The target is a DUF2283 domain-containing protein from the Bacteroidota/Chlorobiota group: MKFNYDKETDALYINFIDEPGVDSFEMAPDYIVDVDATGRVLGLEVLNVKKKFNFDSIIFNSLPVKDVQFVGQPI

The starting antibody Fv, with heavy (HC) and light (LC) chains each numbered sequentially: VH: EVQLVESGGGLVQPGGSLRLSCAASGFTFSDHEMHWVRQAPGKGLEWVAYINVGSGSTYYADSVKGRFTISADTSKNTAYLQMNSLRAEDTAVYYCARFAPPFLKFIRAALYWGQGTLVTVSS VL: DIQMTQSPSSLSASVGDRVTITCRASQSVGHVLAWYQQKPGKAPKLLIYSASTLHSGVPSRFSGSRSGTDFTLTISSLQPEDFATYYCQQGNSNPITFGQGTKVEIK

Computed backbone of the complex, before any changes:
Amino acid sequence: MKFNYDKETDALYINFIDEPGVDSFEMAPDYIVDVDATGRVLGLEVLNVKKKFNFDSIIFNSLPVKDVQFVGQPI
Amino acid sequence: EVQLVESGGGLVQPGGSLRLSCAASGFTFSDHEMHWVRQAPGKGLEWVAYINVGSGSTYYADSVKGRFTISADTSKNTAYLQMNSLRAEDTAVYYCARFAPPFLKFIRAALYWGQGTLVTVSS
Amino acid sequence: DIQMTQSPSSLSASVGDRVTITCRASQSVGHVLAWYQQKPGKAPKLLIYSASTLHSGVPSRFSGSRSGTDFTLTISSLQPEDFATYYCQQGNSNPITFGQGTKVEIK
Repeated sequence: MKFNYDKETDALYINFIDEPGVDSFEMAPDYIVDVDATGRVLGLEVLNVKKKFNFDSIIFNSLPVKDVQFVGQPI
Repeated sequence: EVQLVESGGGLVQPGGSLRLSCAASGFTFSDHEMHWVRQAPGKGLEWVAYINVGSGSTYYADSVKGRFTISADTSKNTAYLQMNSLRAEDTAVYYCARFAPPFLKFIRAALYWGQGTLVTVSS
Repeated sequence: DIQMTQSPSSLSASVGDRVTITCRASQSVGHVLAWYQQKPGKAPKLLIYSASTLHSGVPSRFSGSRSGTDFTLTISSLQPEDFATYYCQQGNSNPITFGQGTKVEIK
């Protein structure tokens, strides 16, 4: 699972499955779901992120993660 | 601030060659796609080519395949368009444009444009 | 290649009018659709990306929407600075393609 943030567009792409998408739908304003041919959700793009939530901290509660990597420069 | 500055345009005869440069500043060059978009006098926008600067992946419009080559030099923060076998229909203003990072799925669009450089192909 | 068809090719309008420009894709482009404004002698300027998201600094009178393969740019109350040519652009599939443009002129 990858979290990709671009500060210029204030956009976050959350990648669940690393496969090519074929379509998309807006599940809510500024929330766009990336889907494959079978309707499987591949990822979620969130726009206008700073208006919606705060990145000061991320809390993992019982998440079965074996490794966490921070790539690129933090904001 | 992000800046894109094209250069290398001019008058050239059919069959000739020209190299356009796009000097980039104010952003991490290798994180983006660099595109060339052209506009013939009085006409609409026509996409030409892109390079994913980080991966080196390229793609070309059918009208220019085999004649034009896009490249990037990360040490100089510069994209290039080598134009060979030029034709009268290649006469246009050539813009370089910087797109959003390719990890964004729905923002494949030109956030910044250069001022353009005129290429005139005429005998 | 995905063909982007804009309509109308040109229109005349007065300051204060509501203006609607449409763009149809020949096949699905998802939400990978941008709108640009271009004035004579100038580079294009990004207005809208992701079909409906305003680029930073773009006035709120501009809006975009999607219905399937049909996309709409709306200017709710036309201002003197909005007389220009407008282009849609899909980025879902290579090659990237533009619509042919819509010229918005003073009535």

No binder here has been made or tested, so all structures and binding effects are predictions.

Would HC F103R + LC G30Q strengthen the binder's grip, given that the phenylalanine rests against target N4, Y5 and D6 and the glycine grazes target D23 and S24? Yes, predicted binding strengthens, and this variant becomes the working design. The arginine keeps only target N4, the glutamine meets target V22 and D23, and HC K105 gains a salt bridge to target D34. Either substitution could be responsible.

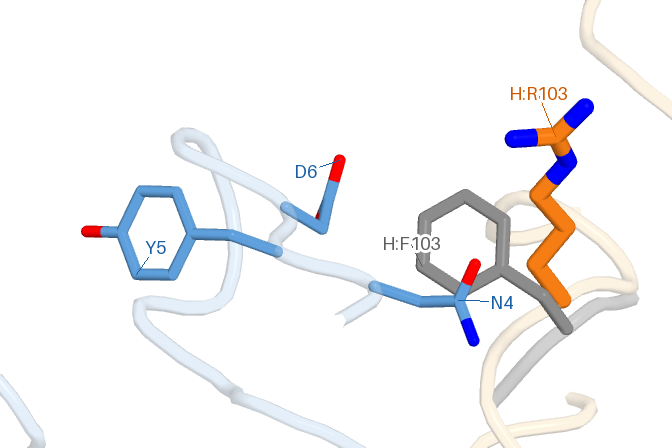
HC F103R beside target N4, Y5 and D6, with the old side chain gray, the new one orange and target residues blue. These views use one predicted model apiece and draw its polar contacts as dashes; the text goes by what most predictions agree on, which may be fewer bonds.

Will LC H31Y, replacing a histidine that hydrogen-bonds to target S24 and touches F25 and I32, let the binder engage more strongly? No, predicted binding is about as strong, so the histidine stays. Tyrosine reaches target E26 but gives up S24, and salt bridges to target D23 and D34 disappear elsewhere, so gains and losses may cancel.

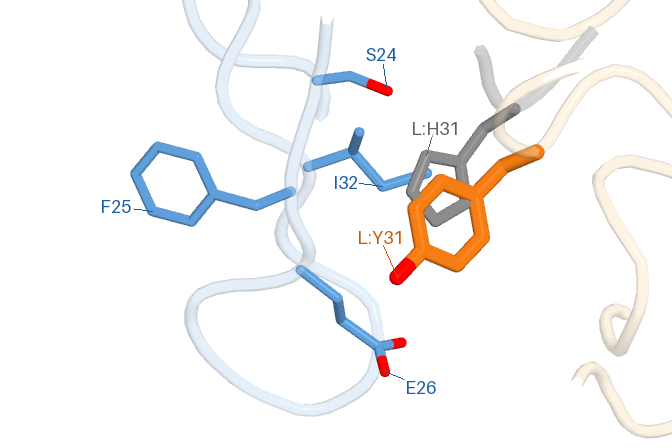
LC H31Y with target S24, F25, E26 and I32.

Up, down or flat: binding after HC H32Y + HC Y112R + LC H31Y, where both old HC residues brush target E8 and the LC histidine contacts target S24, F25 and I32? Flat, by prediction, and nothing is kept. The arginine pairs with target E8, but HC K105 loses its salt bridge to target D34, perhaps an even trade.

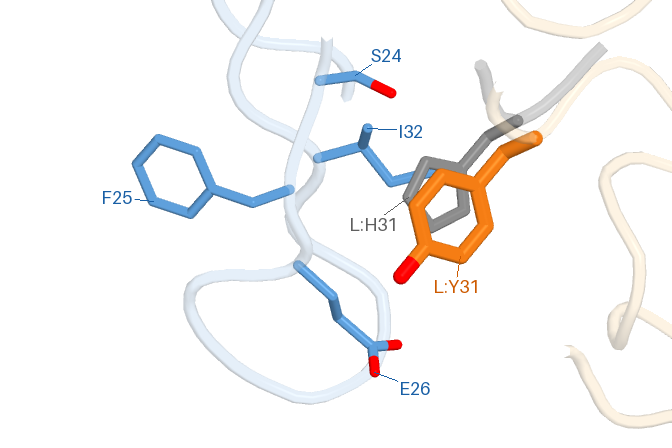
LC H31Y near target S24, F25, E26 and I32.

Would LC S28R + LC T53S tighten the grip, when the serine skims target V22 and D23 and the threonine leans on target L47? No, modelled binding stays roughly where it was, and the working design stands. The arginine forms a salt bridge with target D23, possibly offset by the smaller serine's fainter contact with target L47.

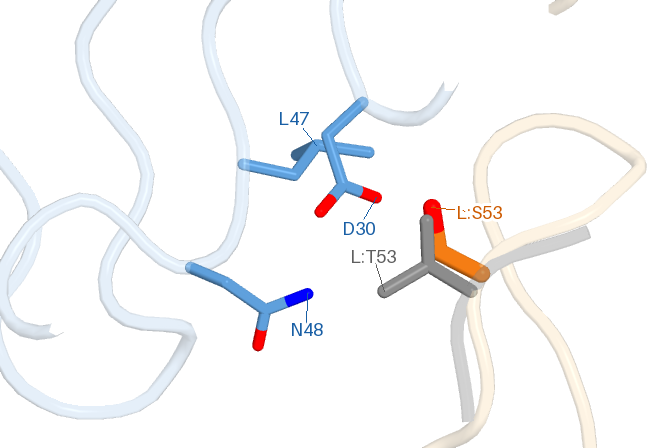
LC T53S with target D30, L47 and N48.

Will HC K105H + LC Y49Q improve engagement, where the lysine contacts target Y13, D34 and E45 and the framework tyrosine hydrogen-bonds to the backbone of target T9? No, predicted binding weakens, and both are dropped. The variant cannot be placed reliably on the target. A shorter, mostly neutral histidine would plausibly pair poorly with target D34, though losing the tyrosine may also matter.

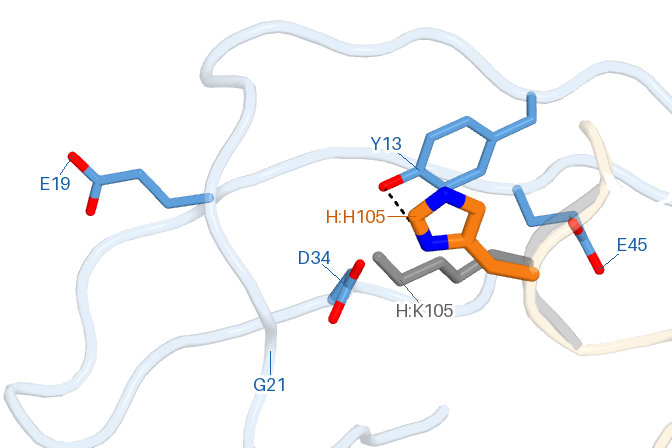
HC K105H with target Y13, E19, D34 and E45.

Up, down or flat: binding after HC F106N, which removes a CDR-H3 ring lying against target S24, I32, D34 and E45? Down, in the prediction, so phenylalanine stays. Asparagine hydrogen-bonds to target D34 and keeps the backbone bond to E45, but leaves S24 and I32, while HC K105 loses its salt bridge. This patch seems to need nonpolar bulk more than another hydrogen bond.

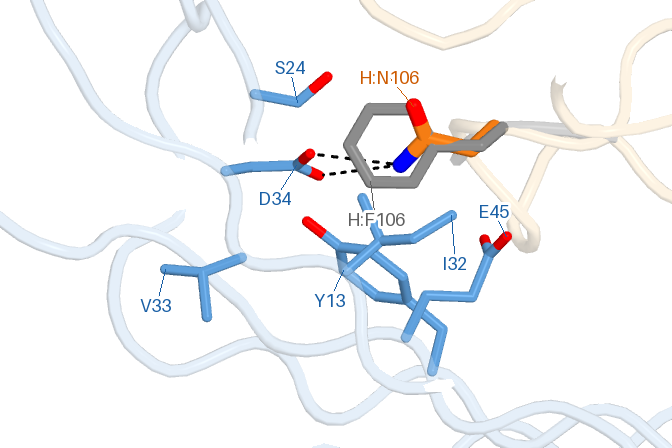
HC F106N with target S24, I32, D34 and E45.

Would HC L104N + HC L111T + HC Y112R strengthen the hold, where the first leucine touches target D6 and A11, the second touches target T9, and the tyrosine grazes target E8? Yes, computed binding strengthens, and all three enter the working design. Asparagine hydrogen-bonds to target E45 and the backbone of N4 and A11, while threonine touches target E8 and arginine forms a salt bridge with it. Polar groups probably suit these strands and acidic side chains, though no single substitution can take the credit.

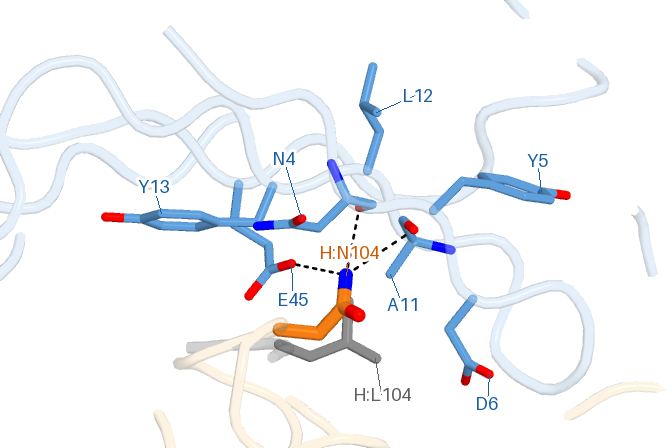
HC L104N with target N4, D6, A11 and E45.

Will HC K105R engage the target more strongly than a lysine that lies on target Y13, pairs with D34 and hydrogen-bonds to E19 and E45? No, less strongly in the model, and lysine stays. Arginine retains every contact except the bond to the backbone of target E19. Since the charge is unchanged, its bulkier tip may simply fit less well.

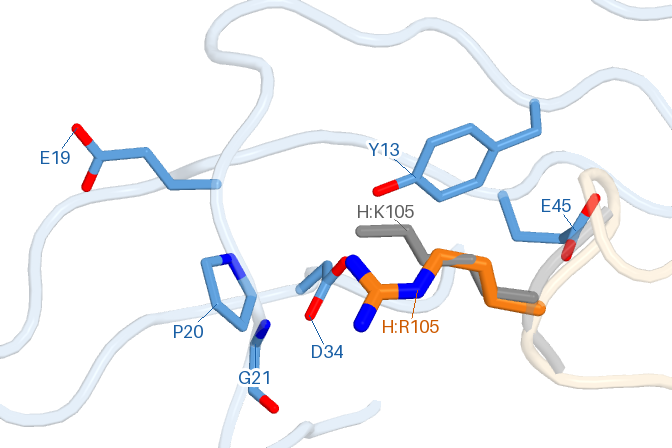
HC K105R with target Y13, E19, D34 and E45.

Up, down or flat: binding after HC R112Y + LC Q30F, where the arginine pairs with target E8 and the glutamine rests on target D23? Sharply down, by prediction, and neither is kept. No dependable bound structure emerges. Earlier designs tolerate HC Y112, which casts suspicion on a nonpolar ring beside acidic target D23, but that substitution is not tried alone.

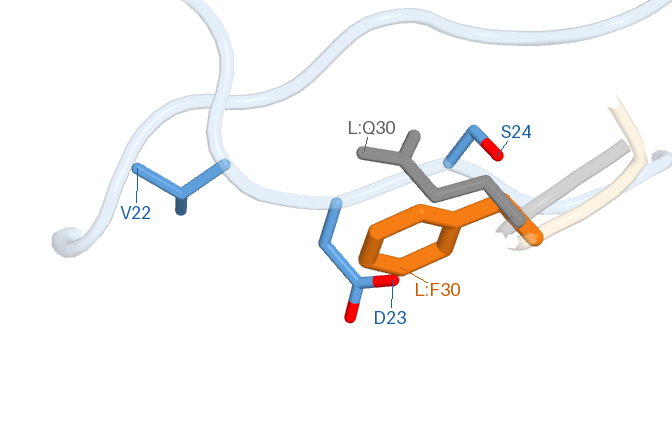
LC Q30F, overlaid on the earlier design's pose, with target V22, D23 and S24.

Would HC P101K + HC N104Y firm the grip, when the proline sits against target D6 and the asparagine bonds to target N4, A11 and E45? No, the predicted grip is far weaker, and both are discarded. The new contacts are too uncertain to read. Losing proline may loosen the loop, or tyrosine may be too large for the asparagine's place.

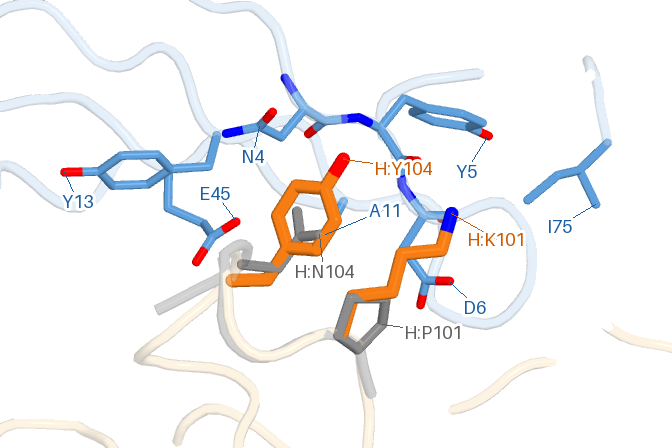
HC P101K + HC N104Y, overlaid on the earlier design's pose, with target N4, D6, A11 and E45.

Will HC F106D + LC S50G help the binder engage, where the phenylalanine covers target S24, I32, D34 and E45 and the serine just reaches target I32 and L47? No, expected binding is much weaker, and the working design stands. The model settles on no trustworthy arrangement. Aspartate removes the ring and would likely repel target D34 and E45, although the glycine may contribute.

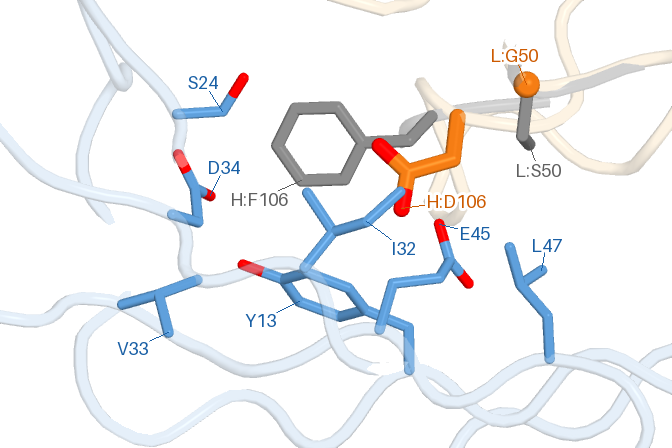
HC F106D + LC S50G, overlaid on the earlier design's pose, with target I32, D34, E45 and L47.

Up, down or flat: binding after HC R103N, where the arginine touches only target N4? Far down, in the prediction, so arginine stays. The variant has no reliable placement, and one lost contact hardly explains such a drop. Both arginine and the original phenylalanine are large, so size may matter, perhaps along with charge.

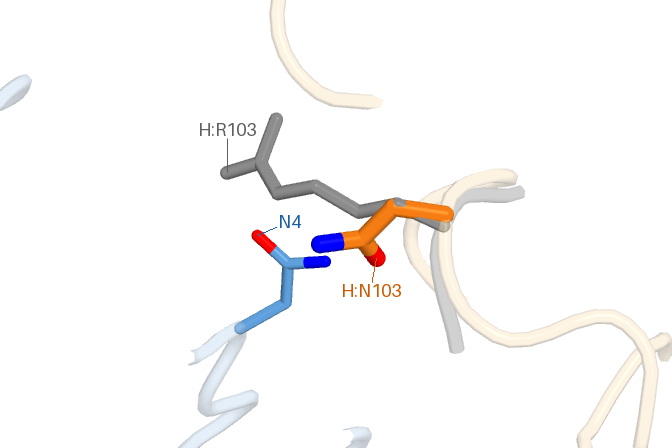
HC R103N, overlaid on the earlier design's pose, with target N4.

Would HC R112T, replacing an arginine that forms a salt bridge with target E8, strengthen the grip? No, predicted binding stays roughly level, and the working design keeps arginine. Threonine makes no lasting contact, and HC T111 also lets go of target E8, suggesting that these contacts add little.

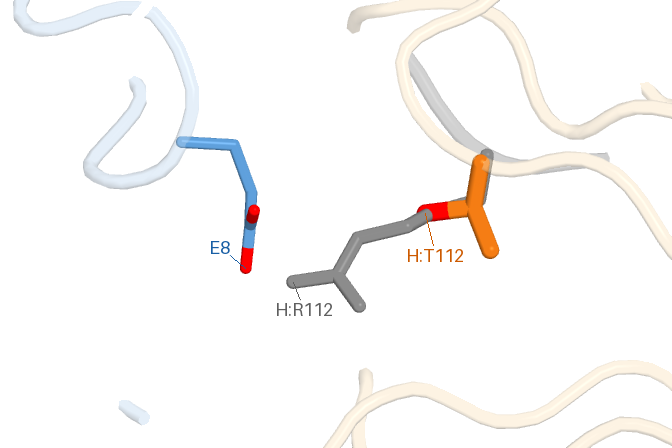
HC R112T with target E8.

Will HC N104S + LC Y49K bring stronger engagement, where the asparagine bonds to target N4, A11 and E45 and the tyrosine to target T9? No, modelled binding is weaker, and both are dropped. Serine keeps only the bond to target E45, and lysine touches target T9 without a hydrogen bond. Lost bonds to the target's backbone probably outweigh a new salt bridge between HC R103 and target D6.

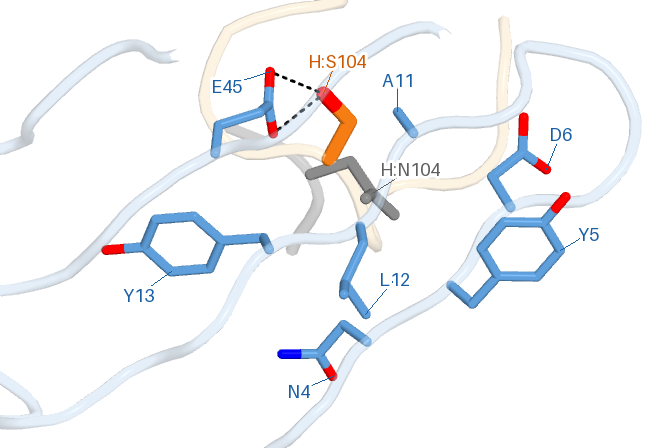
HC N104S with target N4, D6, A11 and E45.

Up, down or flat: binding after LC H31Y in the present working design, whose histidine bonds to target S24 and touches F25 and I32? Up, by prediction, and tyrosine is carried forward. Its ring lies against target F25, E26 and I32, just as when it was first tried, so those contacts do not explain the gain. This time the salt bridge from HC K105 to target D34 survives, which may let the larger ring pay off.

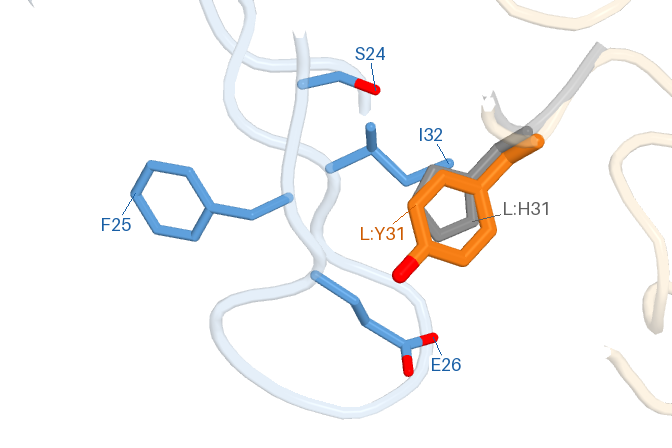
LC H31Y beside target S24, F25, E26 and I32.

Would HC H32Y + HC G54D strengthen the grip, when neither old residue touches the target consistently? Yes, predicted binding strengthens, and both are kept. Tyrosine only brushes target D6, and aspartate makes no stable contact. Elsewhere, HC K105 and LC Y31 gain hydrogen bonds to the backbone of target E19 and E26 respectively, so the benefit may be indirect.

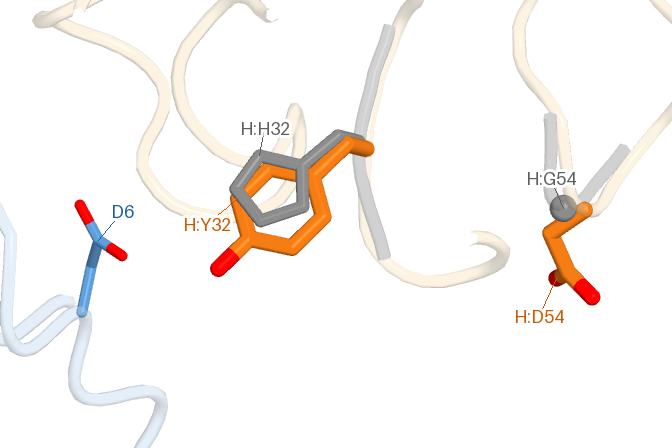
HC H32Y + HC G54D with target D6.

This last variant is the best overall and is predicted to bind far better than the start. It carries HC H32Y + G54D + F103R + L104N + L111T + Y112R and LC G30Q + H31Y.

Its sequence: VH: EVQLVESGGGLVQPGGSLRLSCAASGFTFSDYEMHWVRQAPGKGLEWVAYINVDSGSTYYADSVKGRFTISADTSKNTAYLQMNSLRAEDTAVYYCARFAPPRNKFIRAATRWGQGTLVTVSS VL: DIQMTQSPSSLSASVGDRVTITCRASQSVQYVLAWYQQKPGKAPKLLIYSASTLHSGVPSRFSGSRSGTDFTLTISSLQPEDFATYYCQQGNSNPITFGQGTKVEIK

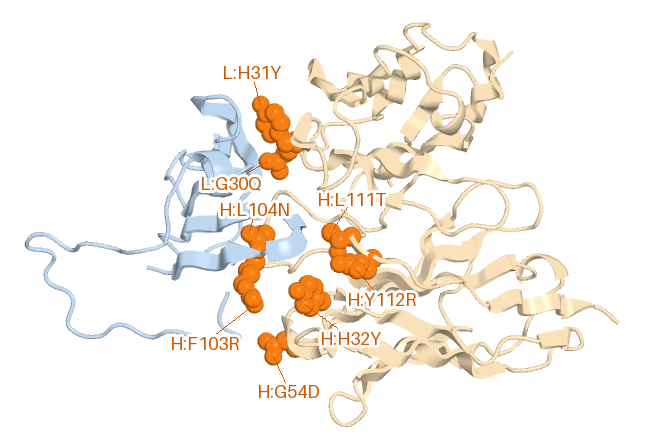
The whole final complex, with the target pale blue, the binder pale orange and side chains that differ from the start as orange spheres.

What does this target want from a binder? The predictions favor an interface centered on CDR-H3: a large residue such as arginine at HC 103, asparagine at HC 104 to bond with the target's backbone, lysine at HC 105 to pair with target D34, and phenylalanine at HC 106 to cover target I32. In support, they favor polar LC Q30 by target D23 and S24, LC Y49 on target T9 and, depending on the rest of the design, aromatic LC Y31 by target F25 and I32.

They disfavor small polar residues at HC 103 or HC 106, and even arginine in place of HC K105. Variants that enlarge or shrink HC N104, or replace HC P101, LC Q30 or LC Y49, also fare worse, though each carries a second substitution. Extra salt bridges to target E8 or D23 bring no clear predicted gain.